Biochemist: A lone phenylalanine sits among aliphatic and polar residues on a patch of our target, a PAS domain-containing protein from Planctomycetota. The target sequence is: MGLDPNELVGREVVLDTLGPIIYLGTLVAQDDRGFSLENADLHNASEGHATREQYIVESAREGIRVNRRRIFVLRQAVYSISALSDVLTD

The binder is a nanobody, numbered sequentially rather than by an antibody scheme, and starts as: QVKLEESGGGSVQAGGSLRLSCAASGHIDDNYFMGWFRQVPGKEREGVARIYIGNSATWYADSVRDRFTISQDNAKNTVYLQMNSLKLEDTAIYYCTLRRATPNGGSIEDGVWGQGTQVTVSS

In silico complex, binder last:
Amino acid sequence: MGLDPNELVGREVVLDTLGPIIYLGTLVAQDDRGFSLENADLHNASEGHATREQYIVESAREGIRVNRRRIFVLRQAVYSISALSDVLTD
Amino acid sequence: QVKLEESGGGSVQAGGSLRLSCAASGHIDDNYFMGWFRQVPGKEREGVARIYIGNSATWYADSVRDRFTISQDNAKNTVYLQMNSLKLEDTAIYYCTLRRATPNGGSIEDGVWGQGTQVTVSS
Repeated sequence: MGLDPNELVGREVVLDTLGPIIYLGTLVAQDDRGFSLENADLHNASEGHATREQYIVESAREGIRVNRRRIFVLRQAVYSISALSDVLTD
Repeated sequence: QVKLEESGGGSVQAGGSLRLSCAASGHIDDNYFMGWFRQVPGKEREGVARIYIGNSATWYADSVRDRFTISQDNAKNTVYLQMNSLKLEDTAIYYCTLRRATPNGGSIEDGVWGQGTQVTVSS
């Protein structure tokens, strides 16, 4: 499995941004404009008790807490993309 | 123009198995999802399983996870849904669907739909 975003299509992903927002969801499409997610969680890591990483680990273990049926995330907003299944939970 | 040919439905007793097939014809690349929705008359359609053809990544509804398996045969442009340990509540019309994986392709529900295949599970 490579790190090319096209190889992540169909999988649950984590989109990190430079700000406090992270996106979790199933990557159903992507192009030069951005990423289409379905069954997504738009999460503000500055709100609540869990750190960004704690929240991501919890989501990898327990599933995505969906709050957006569909969302398109602009490419310029995204710092990194990874598969949720590749999140280390130890 | 993509066309979907479905087969494999029928009647089976609870605990049994069925295998659905859906063949896509027409000009297609591998940048699309195929899968199944099902509908009980009088209720909304619900997604069952889907596969991204480009890398075989799969998704399953919670109600069928561990009982149903979706797979593909790229040489035949065909996807299969193996349905094991069937329950009475799996009785429905199963529709094969296809949607391109581009941002302007919409949801998988908005793609191409087959004619539907009846699956009936009896006690």

How do they meet?

Structural biologist: Every structure and binding outcome here is computed, and none is measured. In the binder's CDR3, Pro103 rests against that phenylalanine, target Phe72, and against Ala29, Gln30 and Asp31. CDR1 and CDR2 gather around target Val9 and Gly10. Each mutant is compared with the template, meaning the best design so far.

Biochemist: True or false: R50N changes predicted binding very little.

Structural biologist: False; it deteriorates. Arg50 in CDR2 only grazes target Thr26 and Glu38, yet the mutant has no reliable pose. Losing a positive charge near Glu38 may matter in this template.

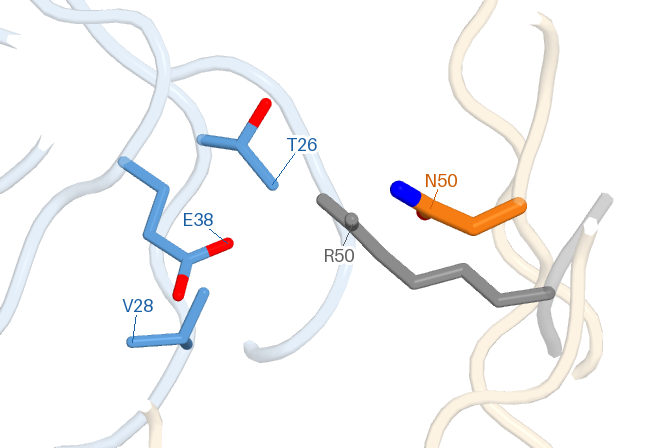
R50N, with the old side chain gray, the new one orange, and target Thr26, Val28 and Glu38 blue. These views use one predicted model apiece and draw its polar contacts as dashes; the text follows the consensus of the predictions, so the two can differ.

Biochemist: Suppose F33W were introduced. What would happen to binding?

Structural biologist: It is predicted to improve. Phe33 in CDR1 contacts target Val9, Gly10 and Val28. Tryptophan still covers the first two and hydrogen-bonds to the Val28 backbone, plausibly through the ring NH that phenylalanine lacks. Binder Ala101 also gains a backbone-to-backbone hydrogen bond with target Gln30, while binder Ser107 eases off target Arg70. This becomes the template.

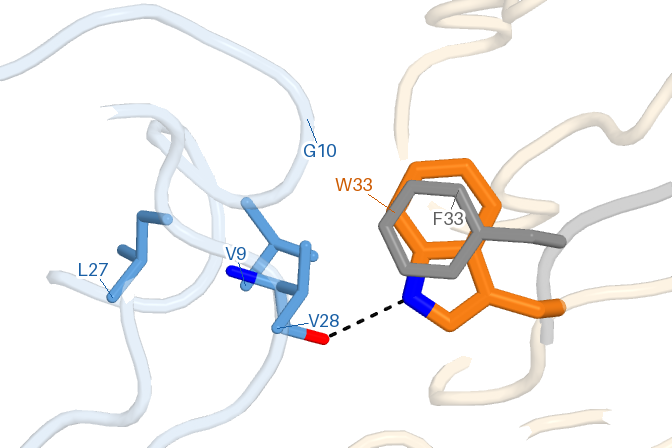
F33W beside target Val9, Gly10 and Val28.

Biochemist: Is binding gained or reduced with A101M?

Structural biologist: Greatly reduced, in the prediction. Ala101 in CDR3 pairs its backbone with target Gln30, and with methionine no convincing complex forms. So close an approach may leave little room for a long side chain.

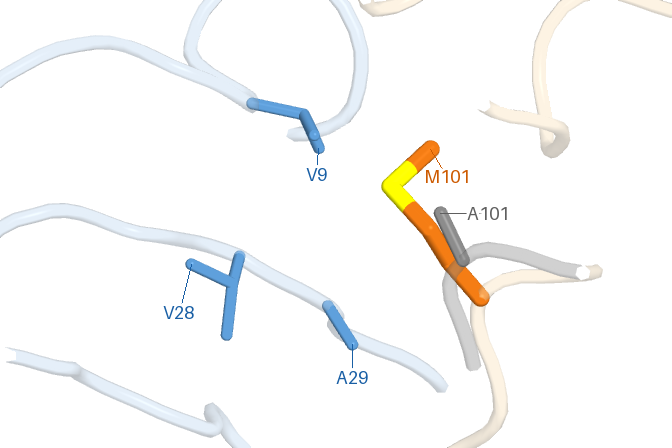
A101M overlaid on the template pose, near target Val9, Val28 and Ala29.

Biochemist: Verdict on Y52A/A57N/N104E/S107E?

Structural biologist: Predicted to be strongly detrimental, with the pose uncertain. In the template, binder Tyr52 and Ala57 cover target Val9 and Gly10, Asn104 hydrogen-bonds to target Arg33, and Ser107 brushes target Arg70. No single mutation can be blamed.

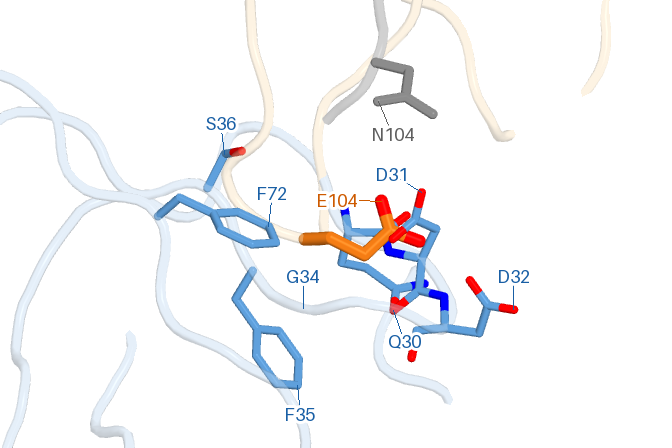
N104E overlaid on the template pose, near target Asp31, Asp32 and Phe72.

Biochemist: True or false: Y52H/A101Y/T102I/N104D makes little difference.

Structural biologist: False; modelled binding deteriorates sharply, and no dependable pose remains. The mutations alter the binder's partners for target Val9, Gln30 and Arg33, plus the lightly engaged Thr102. Bulk at 101 is again a suspect, though it isn't isolated here.

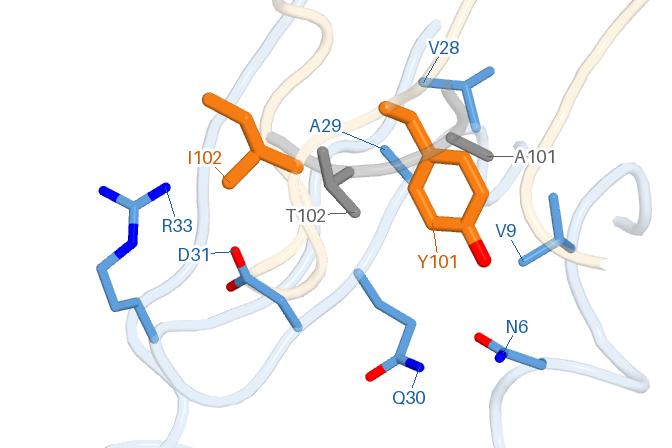
A101Y/T102I overlaid on the template pose, near target Ala29, Gln30 and Asp31.

Biochemist: What would happen with W33Y/R50L/N55Y/T102W?

Structural biologist: Binding would be expected to weaken greatly. The mutant, which can't be placed reliably, gives up the side chains bonding to the target backbone: Trp33 at Val28, and Asn55 at Glu7 and Val9. It also loses Arg50, which in this template forms a salt bridge with target Glu38.

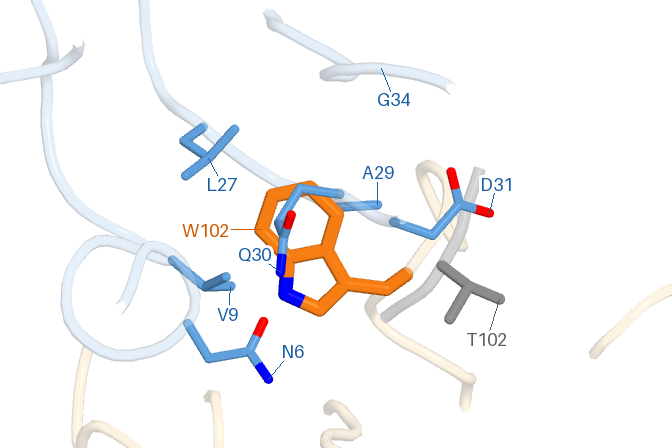
T102W overlaid on the template pose, near target Ala29, Gln30 and Asp31.

Biochemist: Is binding gained or reduced with W33F/A101G/T102W/P103S?

Structural biologist: Predicted binding is much reduced, without a settled pose. This reverses the tryptophan mutation and rewrites the CDR3 stretch lying along target Ala29 to Asp31. Adding glycine and removing proline might make that loop too flexible.

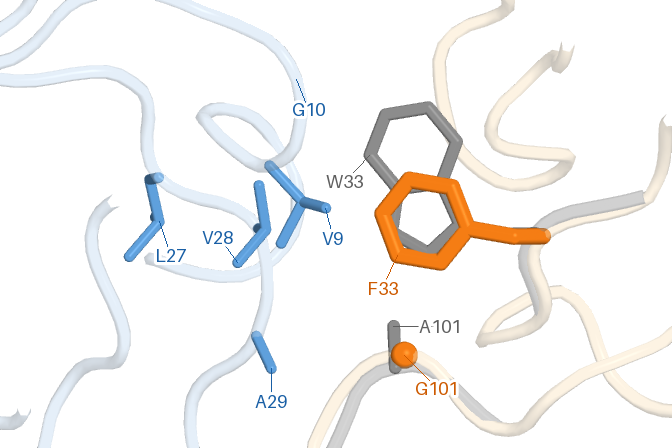
W33F/A101G overlaid on the template pose, near target Val9, Val28 and Ala29.

Biochemist: Verdict on G106W?

Structural biologist: Beneficial, by prediction. Gly106 in CDR3 has no consistent contact, whereas tryptophan lies against target Val28, Ala29 and Glu38 and hydrogen-bonds to Glu38. A broad ring carrying a donor seems to suit this partly greasy, partly acidic surface. The template now carries F33W/G106W.

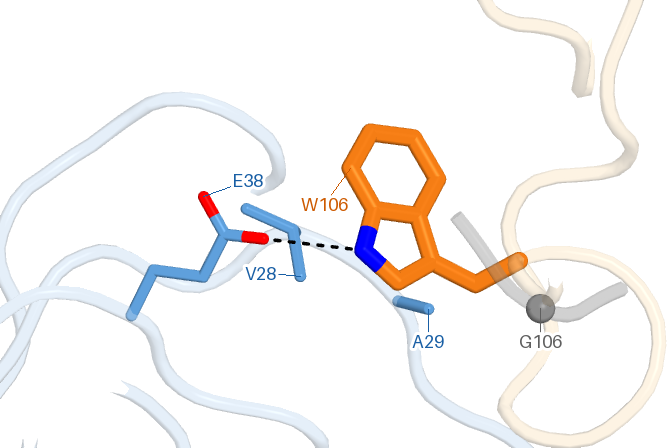
G106W beside target Val28, Ala29 and Glu38.

Biochemist: True or false: P103A leaves binding much the same.

Structural biologist: False; computed binding deteriorates badly. Alanine keeps proline's contacts with target Gln30 and Phe72, loses Ala29, and bonds to Asp31 through its own backbone. Binder Trp106 gains target Ser36 and Arg70, while binder Ala101 gains target Ala29 but loses its Gln30 hydrogen bond. That loss may matter, though such mixed changes don't readily explain so large a drop.

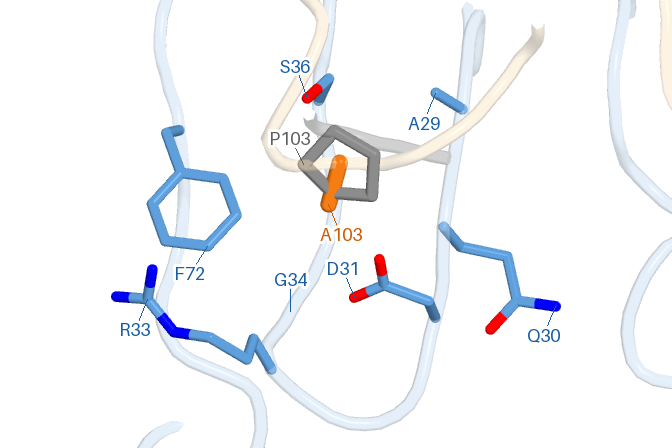
P103A beside target Gln30, Asp31 and Phe72.

Biochemist: Suppose W33Y were introduced alone?

Structural biologist: Modelled binding would weaken severely, leaving no trustworthy pose. Tyrosine probably can't reproduce tryptophan's bond to target Val28. The starting phenylalanine manages without that bond, however, so the added hydroxyl may itself fit poorly near target Val9 and Gly10.

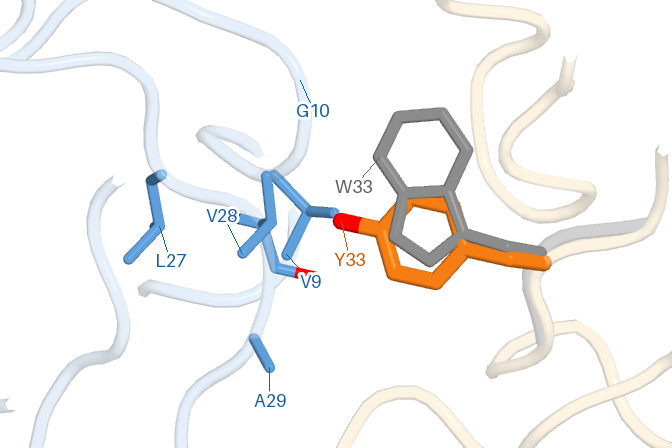
W33Y overlaid on the template pose, near target Val9, Gly10 and Val28.

Biochemist: Gained or reduced with W33F/T102W/P103S/G105T?

Structural biologist: Heavily reduced, the predictions say, and the placement is unclear. The binder loses its donor to target Val28, while Thr102 and Pro103, both against target Asp31, change along with the unengaged Gly105. Their effects can't be separated.

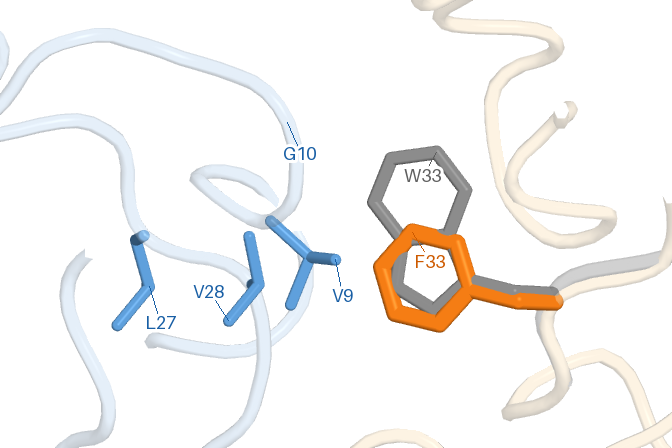
W33F overlaid on the template pose, near target Val9, Gly10 and Val28.

Biochemist: Verdict on R50N/T102V/P103A/G105F?

Structural biologist: Predicted to be beneficial, and it becomes the template. Binder Phe105 covers target Val28 and Ala29, where glycine had no steady hold. Val102 stays against target Asp31, and Ala103 bonds to that residue through its backbone while touching target Arg33 and Phe72. Binder Ala101 adds target Ala29, and Trp106 adds target Ser36 and Leu37. The salt bridge to target Glu38 goes, as does binder Asn104's bond to Arg33.

R50N and P103A each hurt alone in earlier templates, so context matters. The new nonpolar contact may compensate, and this time Ala101 keeps its bond to target Gln30, but no mutation can take sole credit.

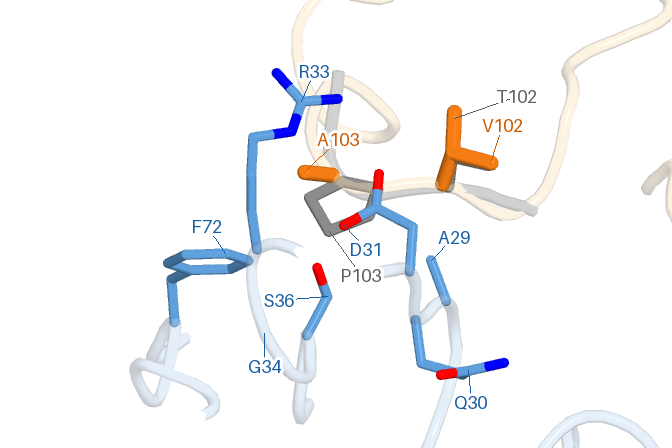
P103A/T102V beside target Asp31, Arg33 and Phe72.

Biochemist: True or false: A101V/V102S/A103L/F105D hardly changes binding.

Structural biologist: False; predicted binding falls steeply, with no clear pose. Larger side chains at binder 101 and 103 may crowd target Ala29 and Phe72, and aspartate would bring charge to the nonpolar spot that binder Phe105 covers.

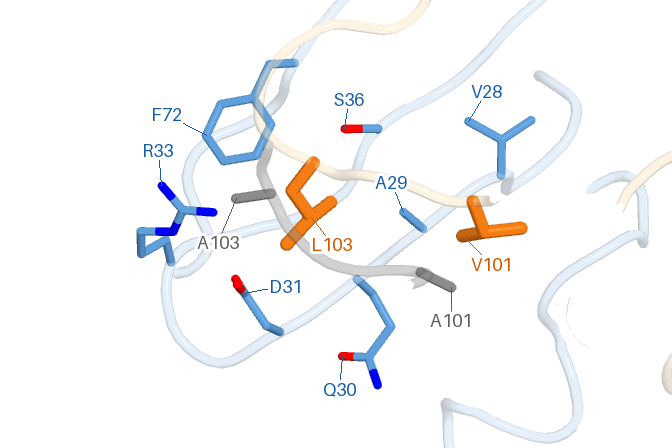
A103L/A101V beside target Ala29, Asp31 and Phe72.

Biochemist: What would A57V/A101P/V102W/W106R do?

Structural biologist: Binding would be expected to weaken greatly, and no firm pose emerges. Proline lacks a backbone NH, which could break the pairing with target Gln30. Arginine replaces the binder's widely engaged Trp106, and the other mutations add bulk at target Gly10 and Asp31. Any could contribute.

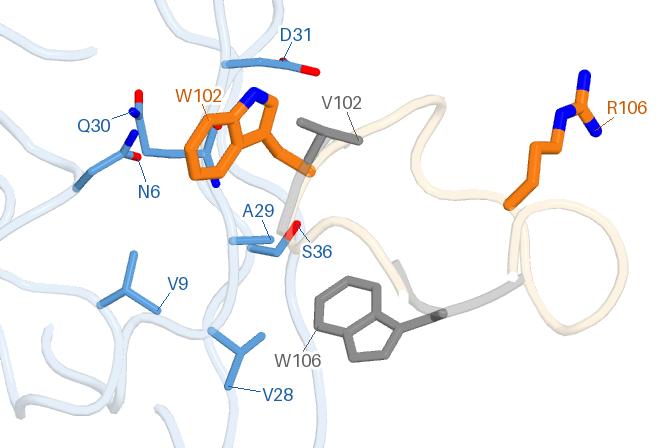
W106R/V102W overlaid on the template pose, near target Val28, Asp31 and Ser36.

Biochemist: Is binding gained or reduced with Y52L?

Structural biologist: Sharply reduced, as modelled. Tyr52 in CDR2 leans on target Val9, and with leucine the binder finds no reliable position. Hydrophobicity alone seems insufficient; the ring's reach or flat face may be needed.

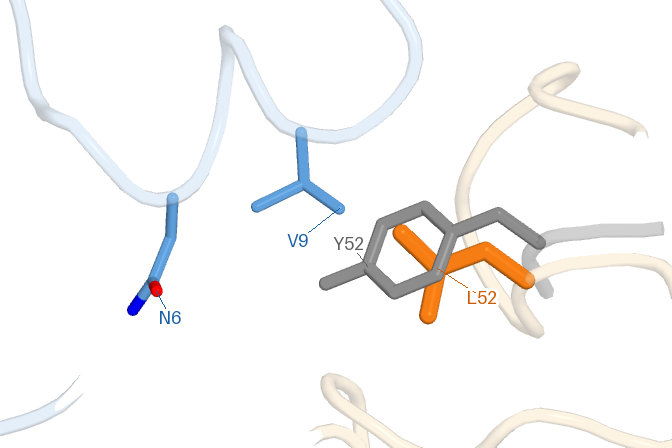
Y52L beside target Asn6 and Val9.

Biochemist: Verdict on W33S/A101G/V102W/W106R?

Structural biologist: Highly detrimental in the prediction, with the pose unresolved. Both interface tryptophans go, one from target Val9 and Gly10 and the other from around target Glu38. A new tryptophan at binder 102 doesn't rescue the combination.

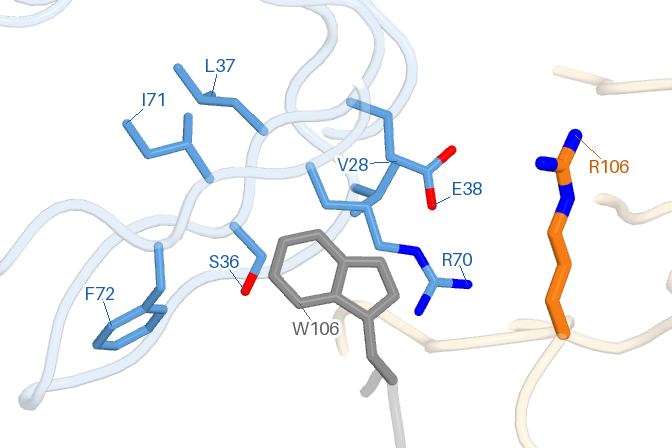
W106R overlaid on the template pose, near target Glu38, Arg70 and Phe72.

Biochemist: True or false: W106E changes binding very little.

Structural biologist: False; computed binding deteriorates greatly, and no credible pose remains. Binder Trp106 spans target Val28, Ser36, Leu37, Glu38, Arg70, Ile71 and Phe72. Glutamate probably can't cover that surface, and it puts a negative charge where tryptophan donates a hydrogen bond to Glu38.

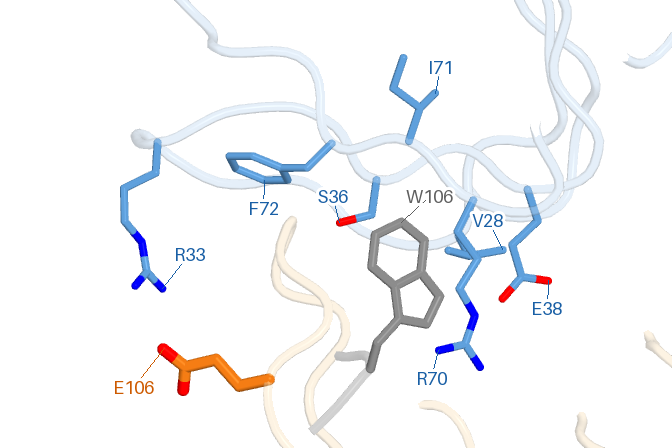
W106E overlaid on the template pose, near target Glu38, Arg70 and Phe72.

Biochemist: Which design comes out best?

Structural biologist: The one carrying F33W/R50N/T102V/P103A/G105F/G106W, which has a confidently modelled interface and is predicted to bind far better than the start: QVKLEESGGGSVQAGGSLRLSCAASGHIDDNYWMGWFRQVPGKEREGVANIYIGNSATWYADSVRDRFTISQDNAKNTVYLQMNSLKLEDTAIYYCTLRRAVANFWSIEDGVWGQGTQVTVSS

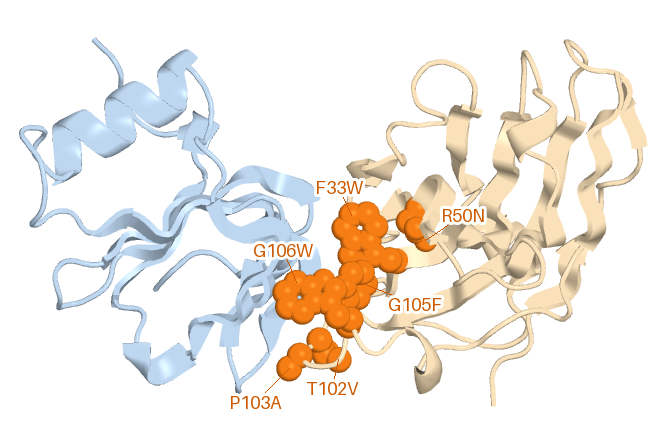
The final complex, with the target pale blue, the binder pale orange, and side chains that differ from the start as orange spheres.

Biochemist: So what does this target want from a binder?

Structural biologist: The predictions favor tryptophans at binder 33 and 106, each combining packing with a hydrogen bond, to the target's Val28 backbone and Glu38 respectively. In CDR2 they favor keeping Tyr52 against target Val9. Binder Asn55 and Ala57 support that patch, though neither is varied alone.

In CDR3 they favor a small alanine at 101, its backbone paired with target Gln30. The nonpolar Val102, Ala103 and Phe105 are supported only as a set, together with Asn50. The predictions argue against bulk at 101, tyrosine at 33, leucine at 52 and charge at 106, and against assuming that a mutation behaves the same alone as in combination.